# Fitting a helical minibinder to phosphoenolpyruvate--glycerone phosphotransferase

How do you hold on to a protein surface made largely of leucine, methionine, valine and alanine? Such side chains offer no hydrogen bonds, so a binder must match their shape and shut out water, while accommodating the glutamates and glutamines nearby. That is the problem posed by this helical site on phosphoenolpyruvate--glycerone phosphotransferase.

Here is the target sequence, which may be one domain of the protein: MVGIVVVSHSQKLAEGVVELASLMAPETPMKAAGGMDDGGFGTSFEKITEAIDEVYSDDGVAIFMDLGSAVMTTEMVLESMEDRKVKMVDCPVTEGAIAAAVVAAGGASLEEVVQVAQASKEQAKF

And here is our starting design, a 66-residue minibinder: SSAEERRRAFARAASRLLRRASRGEVDDLDAEIERVLETVEDTEPGRLQRSAFLFAAAILRRVRNQ

The predicted pose of the binder on its target:
């Protein structure tokens, strides 16, 4: 099953996204990777790496983030694991991660998960 | 708890329907969505599940039709 990682400068924000997604996709492997190791605002290479490892399988991992300021740290992590199936997805973090987690629970491939999550950019709330 | 069990059962039914739909195996998706929604609870968590399910279904319908 495709794993989900949510990256943010705020651990509470990342955990909140995972909490909402888990309501619809409780069986989807998901991990929040927000904040610094000491709990402060920021990003942590080690937390992102550990989160990916925790949810990883041959089906791969999709990574979501709230703000683009986390992109550089996440890219560095991905460079350290080029032999793995790991993709960052550019989408609204909450909507994209929820849609991704639901279709992942249904057995979608990583490519399908990424496509659905990217399309969330164009889906209106109302 | 039994509320938690009901939420998980709804989530599984919703996920299974959306997977079948993604594979073109559903003739009347709108009818199947309404059937799944009959089991969602009228509670704050249930309303959230409904919103998330309908949002994912709308995205999937869009992706399939492109």
């Amino acid at each position: 099953m495709v794993g989900i990682v949510v990256v943010s400068h705020s651990q509470k924000l990342a955990e909140g996204v995972v909490e909402l997604a888990s309501l619809m996709a409780p069986e989807t492997p998901m991990k929040a990777a927000g904040g610094m190791d000491d709990g402060g605002f920021g990003t942590s290479f080690e937390k992102i790496t550990e989160a990916i490892d925790e949810v990883y399988s041959d089906d791969g991992v999709a990574i979501f983030m709230d703000l683009g300021s986390a992109v550089m740290t996440t890219e560095m992590v991905l460079e350290s694991m080029e032999d793995r199936k790991v993709k960052m997805v550019d989408c609204p973090v909450t909507e994209g991660a929820i849609a991704a987690a639901v279709v992942a629970a249904g057995g979608a491939s990583l490519e399908e998960v990424v496509q659905v999550a990217q399309a969330s950019k164009e889906q209106a709330k109302f | 708890s039994s509320a938690e069990e009901r939420r998980r059962a709804f989530a599984r039914a919703a996920s299974r329907l959306l997977r079948r739909a993604s594979r073109g195996e559903v003739d009347d998706l709108d009818a199947e969505i309404e059937r799944v929604l009959e089991t969602v609870e009228d509670t704050e968590p249930g309303r959230l599940q409904r919103s998330a399910f309908l949002f994912a279904a709308a995205i999937l319908r869009r992706v399939r039709n492109q």

Every structure and outcome you will meet is a computational prediction, and none is a laboratory measurement.

The binder faces the target with helices 1 and 3. Its Phe10, Ala11, Gln49 and Ala52 gather around the target's Met24, while its Phe55, Ile59 and Val63 lie along the target helix bearing Gln115, Val116 and Ser120. Substitutions always refer to the binder, and each candidate is built on the running best and compared with it.

## The two ends of the site

We begin with A11R, S15E and Q49E, a variant predicted to associate with the target less readily than the starting design. In that design, binder Ala11 rests on target Met24, binder Ser15 meets target Ala105, and binder Gln49 hydrogen-bonds to the backbone of target Leu23. The variant has no reliable placement, so we cannot read its new contacts. Three charges arriving at a largely nonpolar surface plausibly cost too much lost hydration, though we cannot apportion the blame.

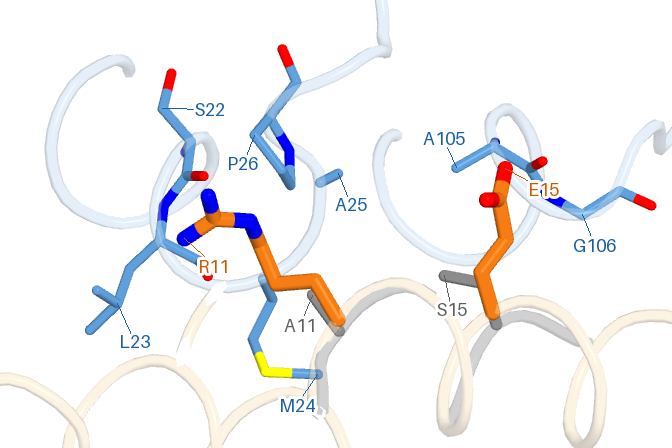
S15E and A11R, laid onto the earlier design's pose near target Met24, Pro26 and Ala105, with old side chains gray, new ones orange and target residues blue. Each close-up shows one of several predicted models, with close polar atoms joined by dashes; the discussion ignores those that don't recur across predictions.

If you make P45E and V63I instead, predicted binding goes up. Binder position 45 touches target Leu23 as either proline or glutamate. At position 63, valine reaches only the target's Gln115, whereas isoleucine, one carbon larger, also covers Val116 and Ala119. The binder's Arg62 gains a hydrogen bond to the backbone of target Glu122 as well. Broader nonpolar coverage is a likely explanation, although neither substitution is tested alone. We carry both forward.

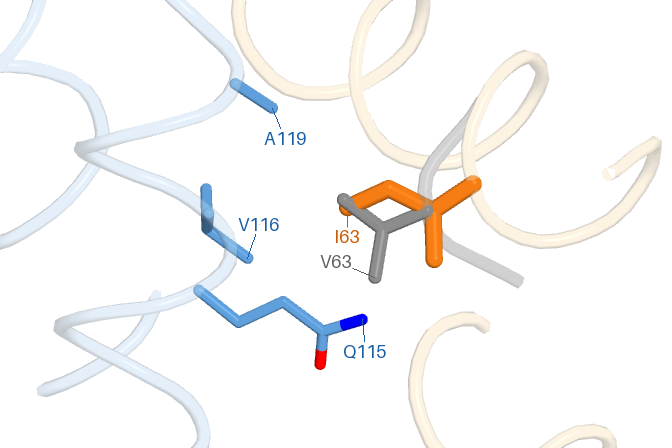
V63I beside target Gln115, Val116 and Ala119.

## Helix 1 and its partners in helix 3

Per the model, S15E with R23K and I63A sharply lowers affinity. In the running best, binder Ser15 hydrogen-bonds to the backbone of target Val102, binder Arg23 forms a salt bridge with target Glu112, and binder Ile63 makes the contacts we just saw. No dependable pose emerges for this candidate. Lysine keeps the charge, but glutamate cannot donate serine's hydrogen bond and alanine lacks isoleucine's reach, so several losses may be adding up.

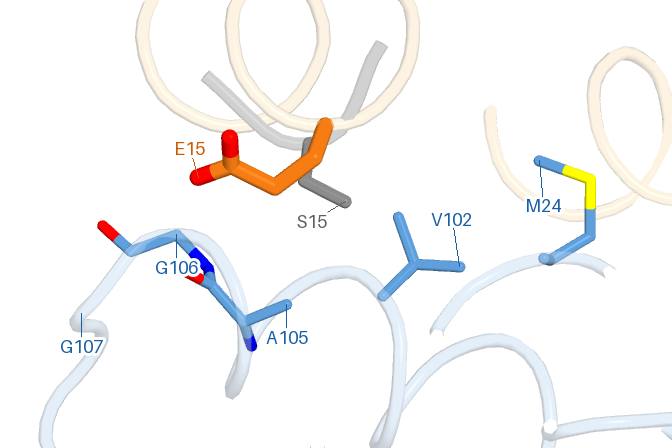
S15E near target Val102, Ala105 and Gly106.

After F10Y, A11S and Q49E, the binder is expected to show a large loss in affinity. All three original residues touch target Met24, and all three replacements are more polar. Glutamate also lacks the amide NH₂ with which binder Gln49 can donate to the backbone of target Leu23. The complex is too uncertain to inspect, but I would infer that this patch resists burying polar groups that have no partner.

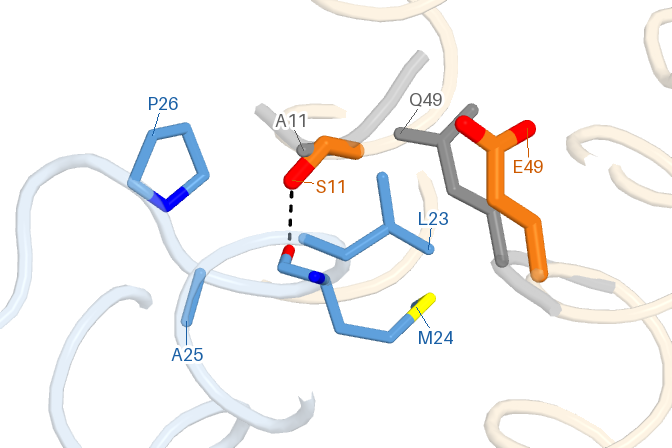
A11S and Q49E around target Leu23, Met24 and Pro26.

Now take A11L alone. This variant is predicted to associate less readily than the running best. The contact between binder Ala11 and target Met24 gives way to a complex the model cannot place with confidence. Leucine is chemically well matched to methionine, so size is the natural suspect: there may be room here for little more than a methyl group.

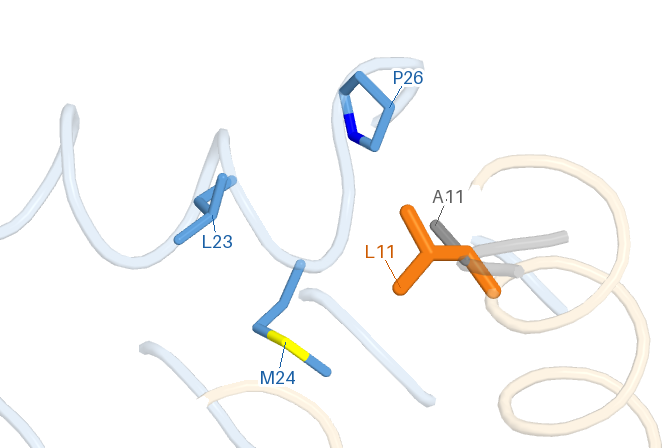
A11L next to target Leu23, Met24 and Pro26.

Make F10Y, A14P and I59K, and computed binding falls steeply. Beforehand, binder Phe10 lies against target Met24, binder Ala14 just grazes it, and binder Ile59 spans target Val116, Ser120 and Gln123. Afterward we have no trustworthy arrangement. Proline may disrupt helix 1, lysine may bury a charge, and tyrosine adds a hydroxyl beside a nonpolar side chain. Any of these could contribute.

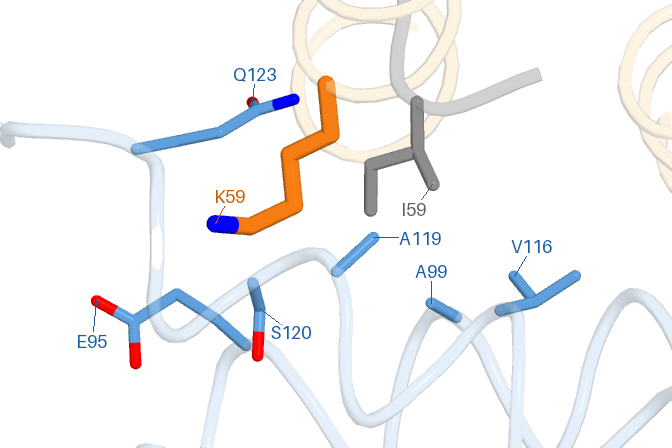
I59K facing target Val116, Ala119, Ser120 and Gln123.

The model has A11E with R12H greatly lowering affinity. Binder Ala11 sits on target Met24, and its neighbor Arg12 pairs with target Glu27. Histidine is shorter and mostly neutral, a poor stand-in for that salt bridge, while the new glutamate brings negative charge to the same neighborhood. This is chemical reasoning only, since the variant's position on the target is unresolved.

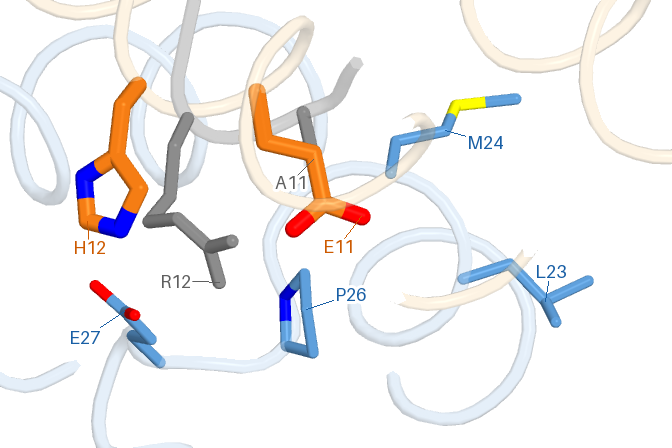
A11E and R12H near target Met24, Pro26 and Glu27.

## Along helix 3 and across to Met24

After F55V and A58K, the binder shows a predicted loss in affinity. Its Phe55 stretches across target Glu95, Ser120 and Gln123, and valine retains only Glu95. Lysine at 58 meets target Gln123 more fully than alanine does. Elsewhere, binder Ala56 and Leu60 pick up target Ala99 and Val116 respectively, while binder Glu45 leaves target Leu23. The additions apparently fail to make up for the losses, notably the broad surface of the ring.

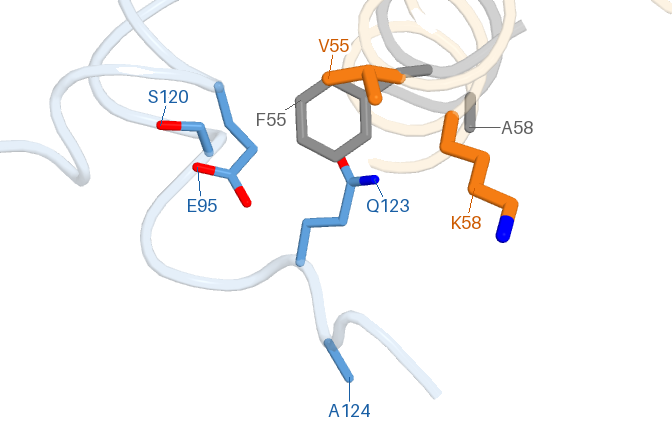
F55V and A58K beside target Glu95, Ser120 and Gln123.

Next comes A11E by itself, which is modelled as associating less readily than the running best. A carboxylate replaces the methyl group against target Met24, and again no convincing pose results. Both bulk and charge may be unwelcome. The drop is milder than when R12H accompanies it, which suggests that binder Arg12 and its salt bridge make their own contribution.

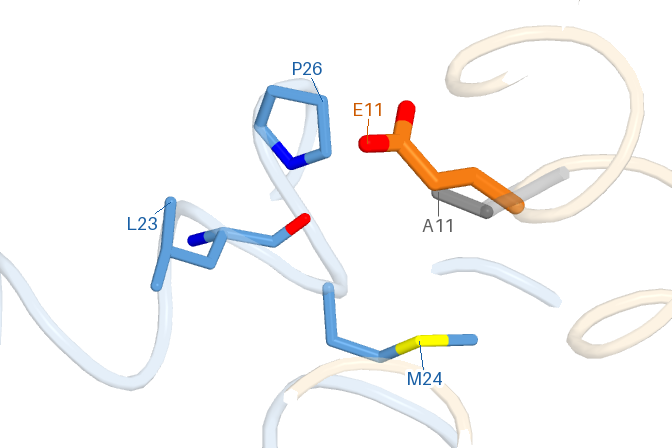
A11E alongside target Leu23, Met24 and Pro26.

If you combine R23K and I63P, expected binding goes down. These replace the binder's salt-bridge partner for target Glu112 and its cover for target Gln115, Val116 and Ala119. The new contacts cannot be assigned reliably. Proline has less reach than isoleucine and may fray the end of helix 3, but R23K is never tested alone, so its share stays unknown.

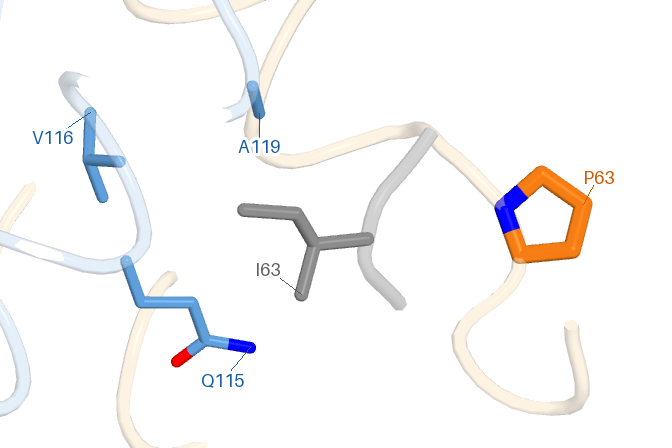
I63P, laid onto the earlier design's pose, by target Gln115, Val116 and Ala119.

According to the model, A52I boosts affinity. Alanine here touches only target Met24, and isoleucine keeps that contact while extending to target Ile98. Binder Arg23 also settles against target Glu112, and binder Glu45 loses target Leu23. Because this is a single substitution, we can credit it, and the likely reason is that it fills spare nonpolar space. Notice the contrast with position 11, another alanine facing the same methionine, where added bulk is penalized. A52I joins the running best.

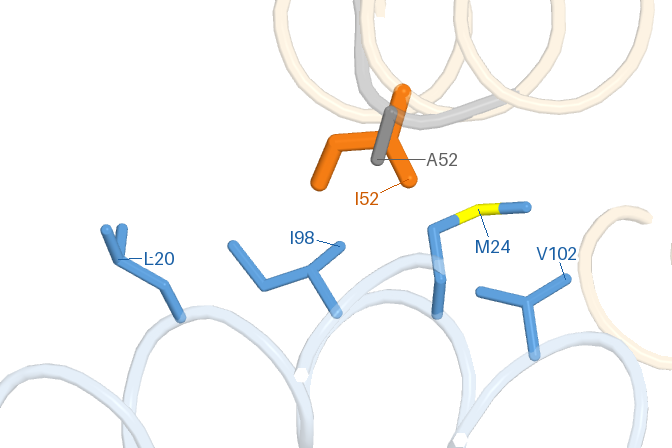
A52I among target Leu20, Met24, Ile98 and Val102.

After A58Y, we see a computed loss in affinity. Binder Ala58 sits against target Gln123, yet the much larger tyrosine scarcely reaches it. Binder Phe55 and Leu60 gain contacts with target Ala99 and Val116 respectively, but binder Arg23 loses its salt bridge and packing with target Glu112, and binder Arg62 no longer lies against target Glu122. The ring may shift the binder's seating without adding useful contact of its own.

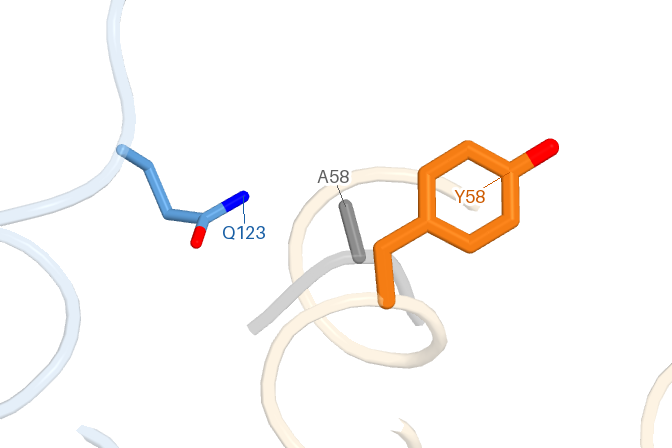
A58Y and target Gln123.

## The middle of the site and its rim

The variant carrying R19A, I59V and L60V is predicted to associate far more readily than the running best. At binder position 19, arginine contacts target Gly106 and Ala108, whereas alanine contacts Gly106 and Val103. Binder Val59 keeps all of isoleucine's partners: target Val116, Ala119, Ser120 and Gln123. Binder Val60 bears on target Val116, which leucine only brushes. Meanwhile binder Leu48 gains target Leu20, and binder Ile52 loses target Ile98.

All three side chains shrink, so perhaps the helices can seat more snugly. The contact changes are modest for so large an effect, and no substitution is isolated. We keep all three.

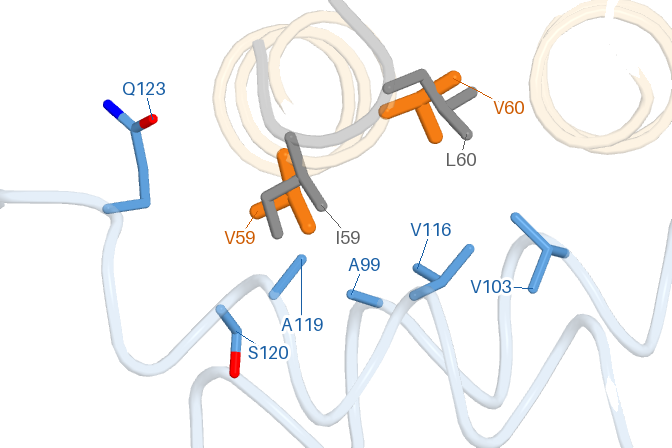
I59V and L60V opposite target Val103, Val116, Ala119, Ser120 and Gln123.

If you make F53N and F55R, predicted binding drops a long way. Binder Asn53 actually contacts target Met24 more than phenylalanine does. Binder Arg55 keeps target Gln123 and hydrogen-bonds to the backbone of target Ala124, but gives up Glu95 and Ser120, and binder Ala58 loses target Gln123. New contacts need not mean a better design. Removing two aromatic rings probably sacrifices nonpolar burial, perhaps within the binder too.

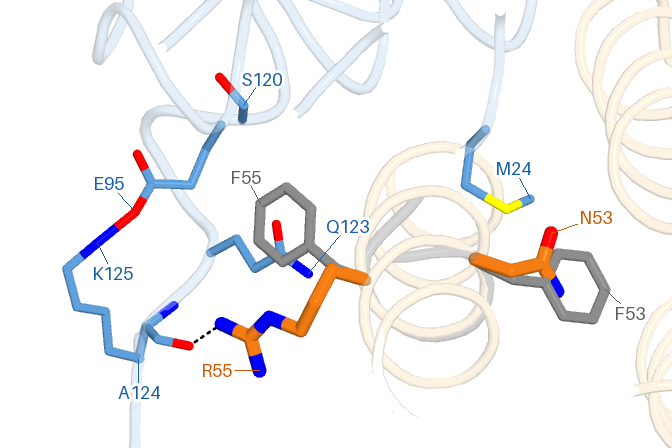
F55R and F53N with target Met24, Glu95, Ser120, Gln123 and Ala124.

Per the model, A14G with S22L raises affinity. Binder position 14 remains at the fringe of target Met24. Leucine at 22, however, lies against target Glu112 and Val116, which serine hardly touches. Binder Phe53 and Ala56 gain target Met24 and Val102 respectively. In exchange, the binder's Arg23 loses its salt bridge to target Glu112, its Gln49 loses packing on target Met24, and its Arg62 loses packing on target Gln123. Leucine's added coverage is the more visible explanation, though glycine may contribute. Both substitutions go forward.

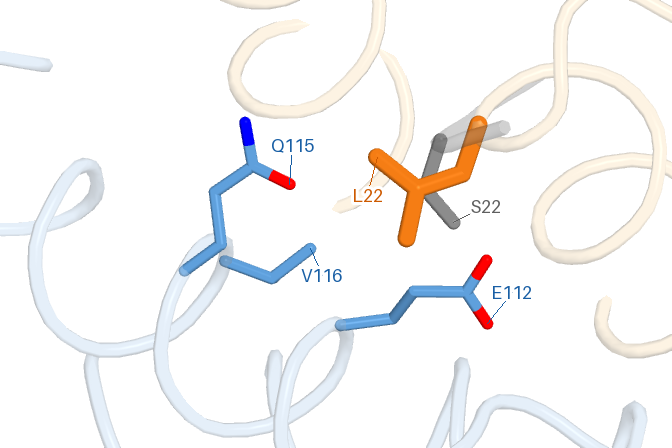
S22L against target Glu112, Gln115 and Val116.

After L48V and A58G, the binder shows roughly the same predicted affinity as the running best. Valine at 48 keeps target Leu23 but loses Leu20, glycine at 58 all but releases target Gln123, and binder Ala56 gains target Ala99. Either the lost contacts matter little or the changes offset one another. The running best stays as it is.

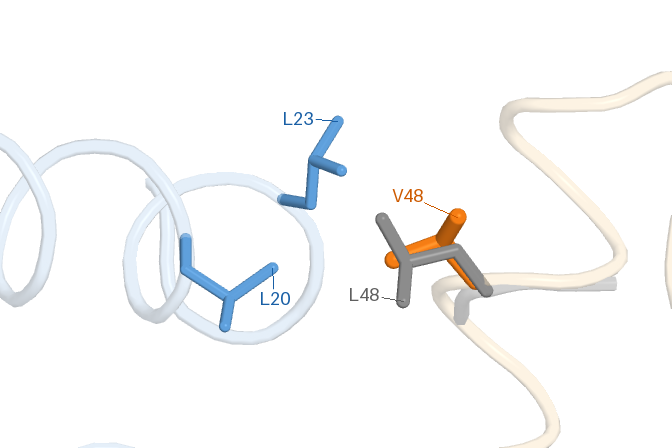
L48V near target Leu20 and Leu23.

With S51A, the variant is expected to associate about as readily as the running best. Neither serine nor alanine makes a persistent contact with the target here, so removing the hydroxyl presumably leaves the interface undisturbed. We retain serine.

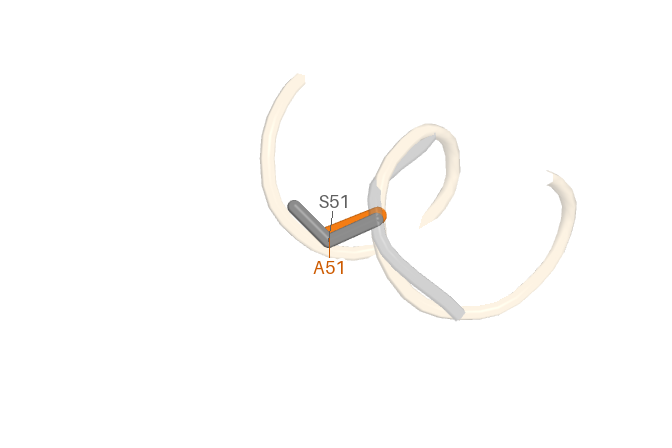
S51A, with no target residue close enough to be drawn.

## The interface as a whole

The best design overall carries A14G, R19A, S22L, P45E, A52I, I59V, L60V and V63I. Its interface is modelled with confidence, and its predicted binding is far better than that of the starting design.

Here is its sequence: SSAEERRRAFARAGSRLLARALRGEVDDLDAEIERVLETVEDTEEGRLQRSIFLFAAAVVRRIRNQ

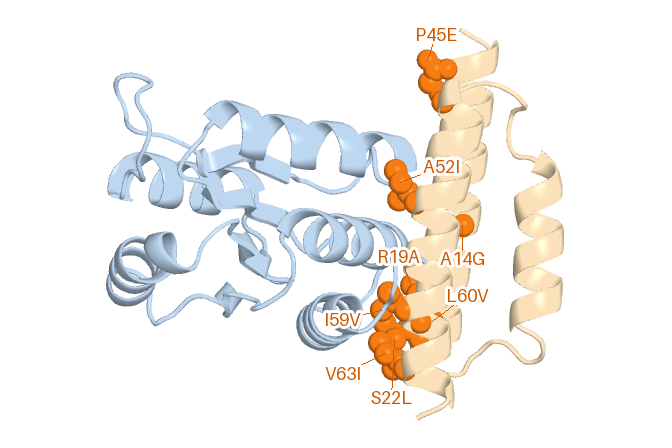
The whole final complex, with the target pale blue, the binder pale orange and side chains that differ from the start as orange spheres.

So what does this target want from a binder? The predictions favor nonpolar side chains sized to each position. Around target Met24, that means a small Ala11 and a larger Ile52, which in the final complex touches target Leu20, Met24 and Ile98, with binder Phe10 and Phe53 alongside. Along the target helix from Glu112 to Gln123, they favor the binder's broad Phe55, compact Val59 and Val60, and farther-reaching Leu22 and Ile63. A small Ala19 suits the turn at target Gly106. Most of these preferences come from grouped substitutions, and those at 11 and 52 are the best isolated.

The favored polar groups have specific partners: binder Arg12 pairs with target Glu27, and binder Ser15, Gln49 and Arg62 hydrogen-bond to the backbones of target Val102, Leu23 and Glu122 respectively. The predictions argue against bulk or charge at binder position 11 and tyrosine at 58. Less directly, they also disfavor new charges at 15, 49 and 59, giving up the ring at 55, and proline within the contacting helices.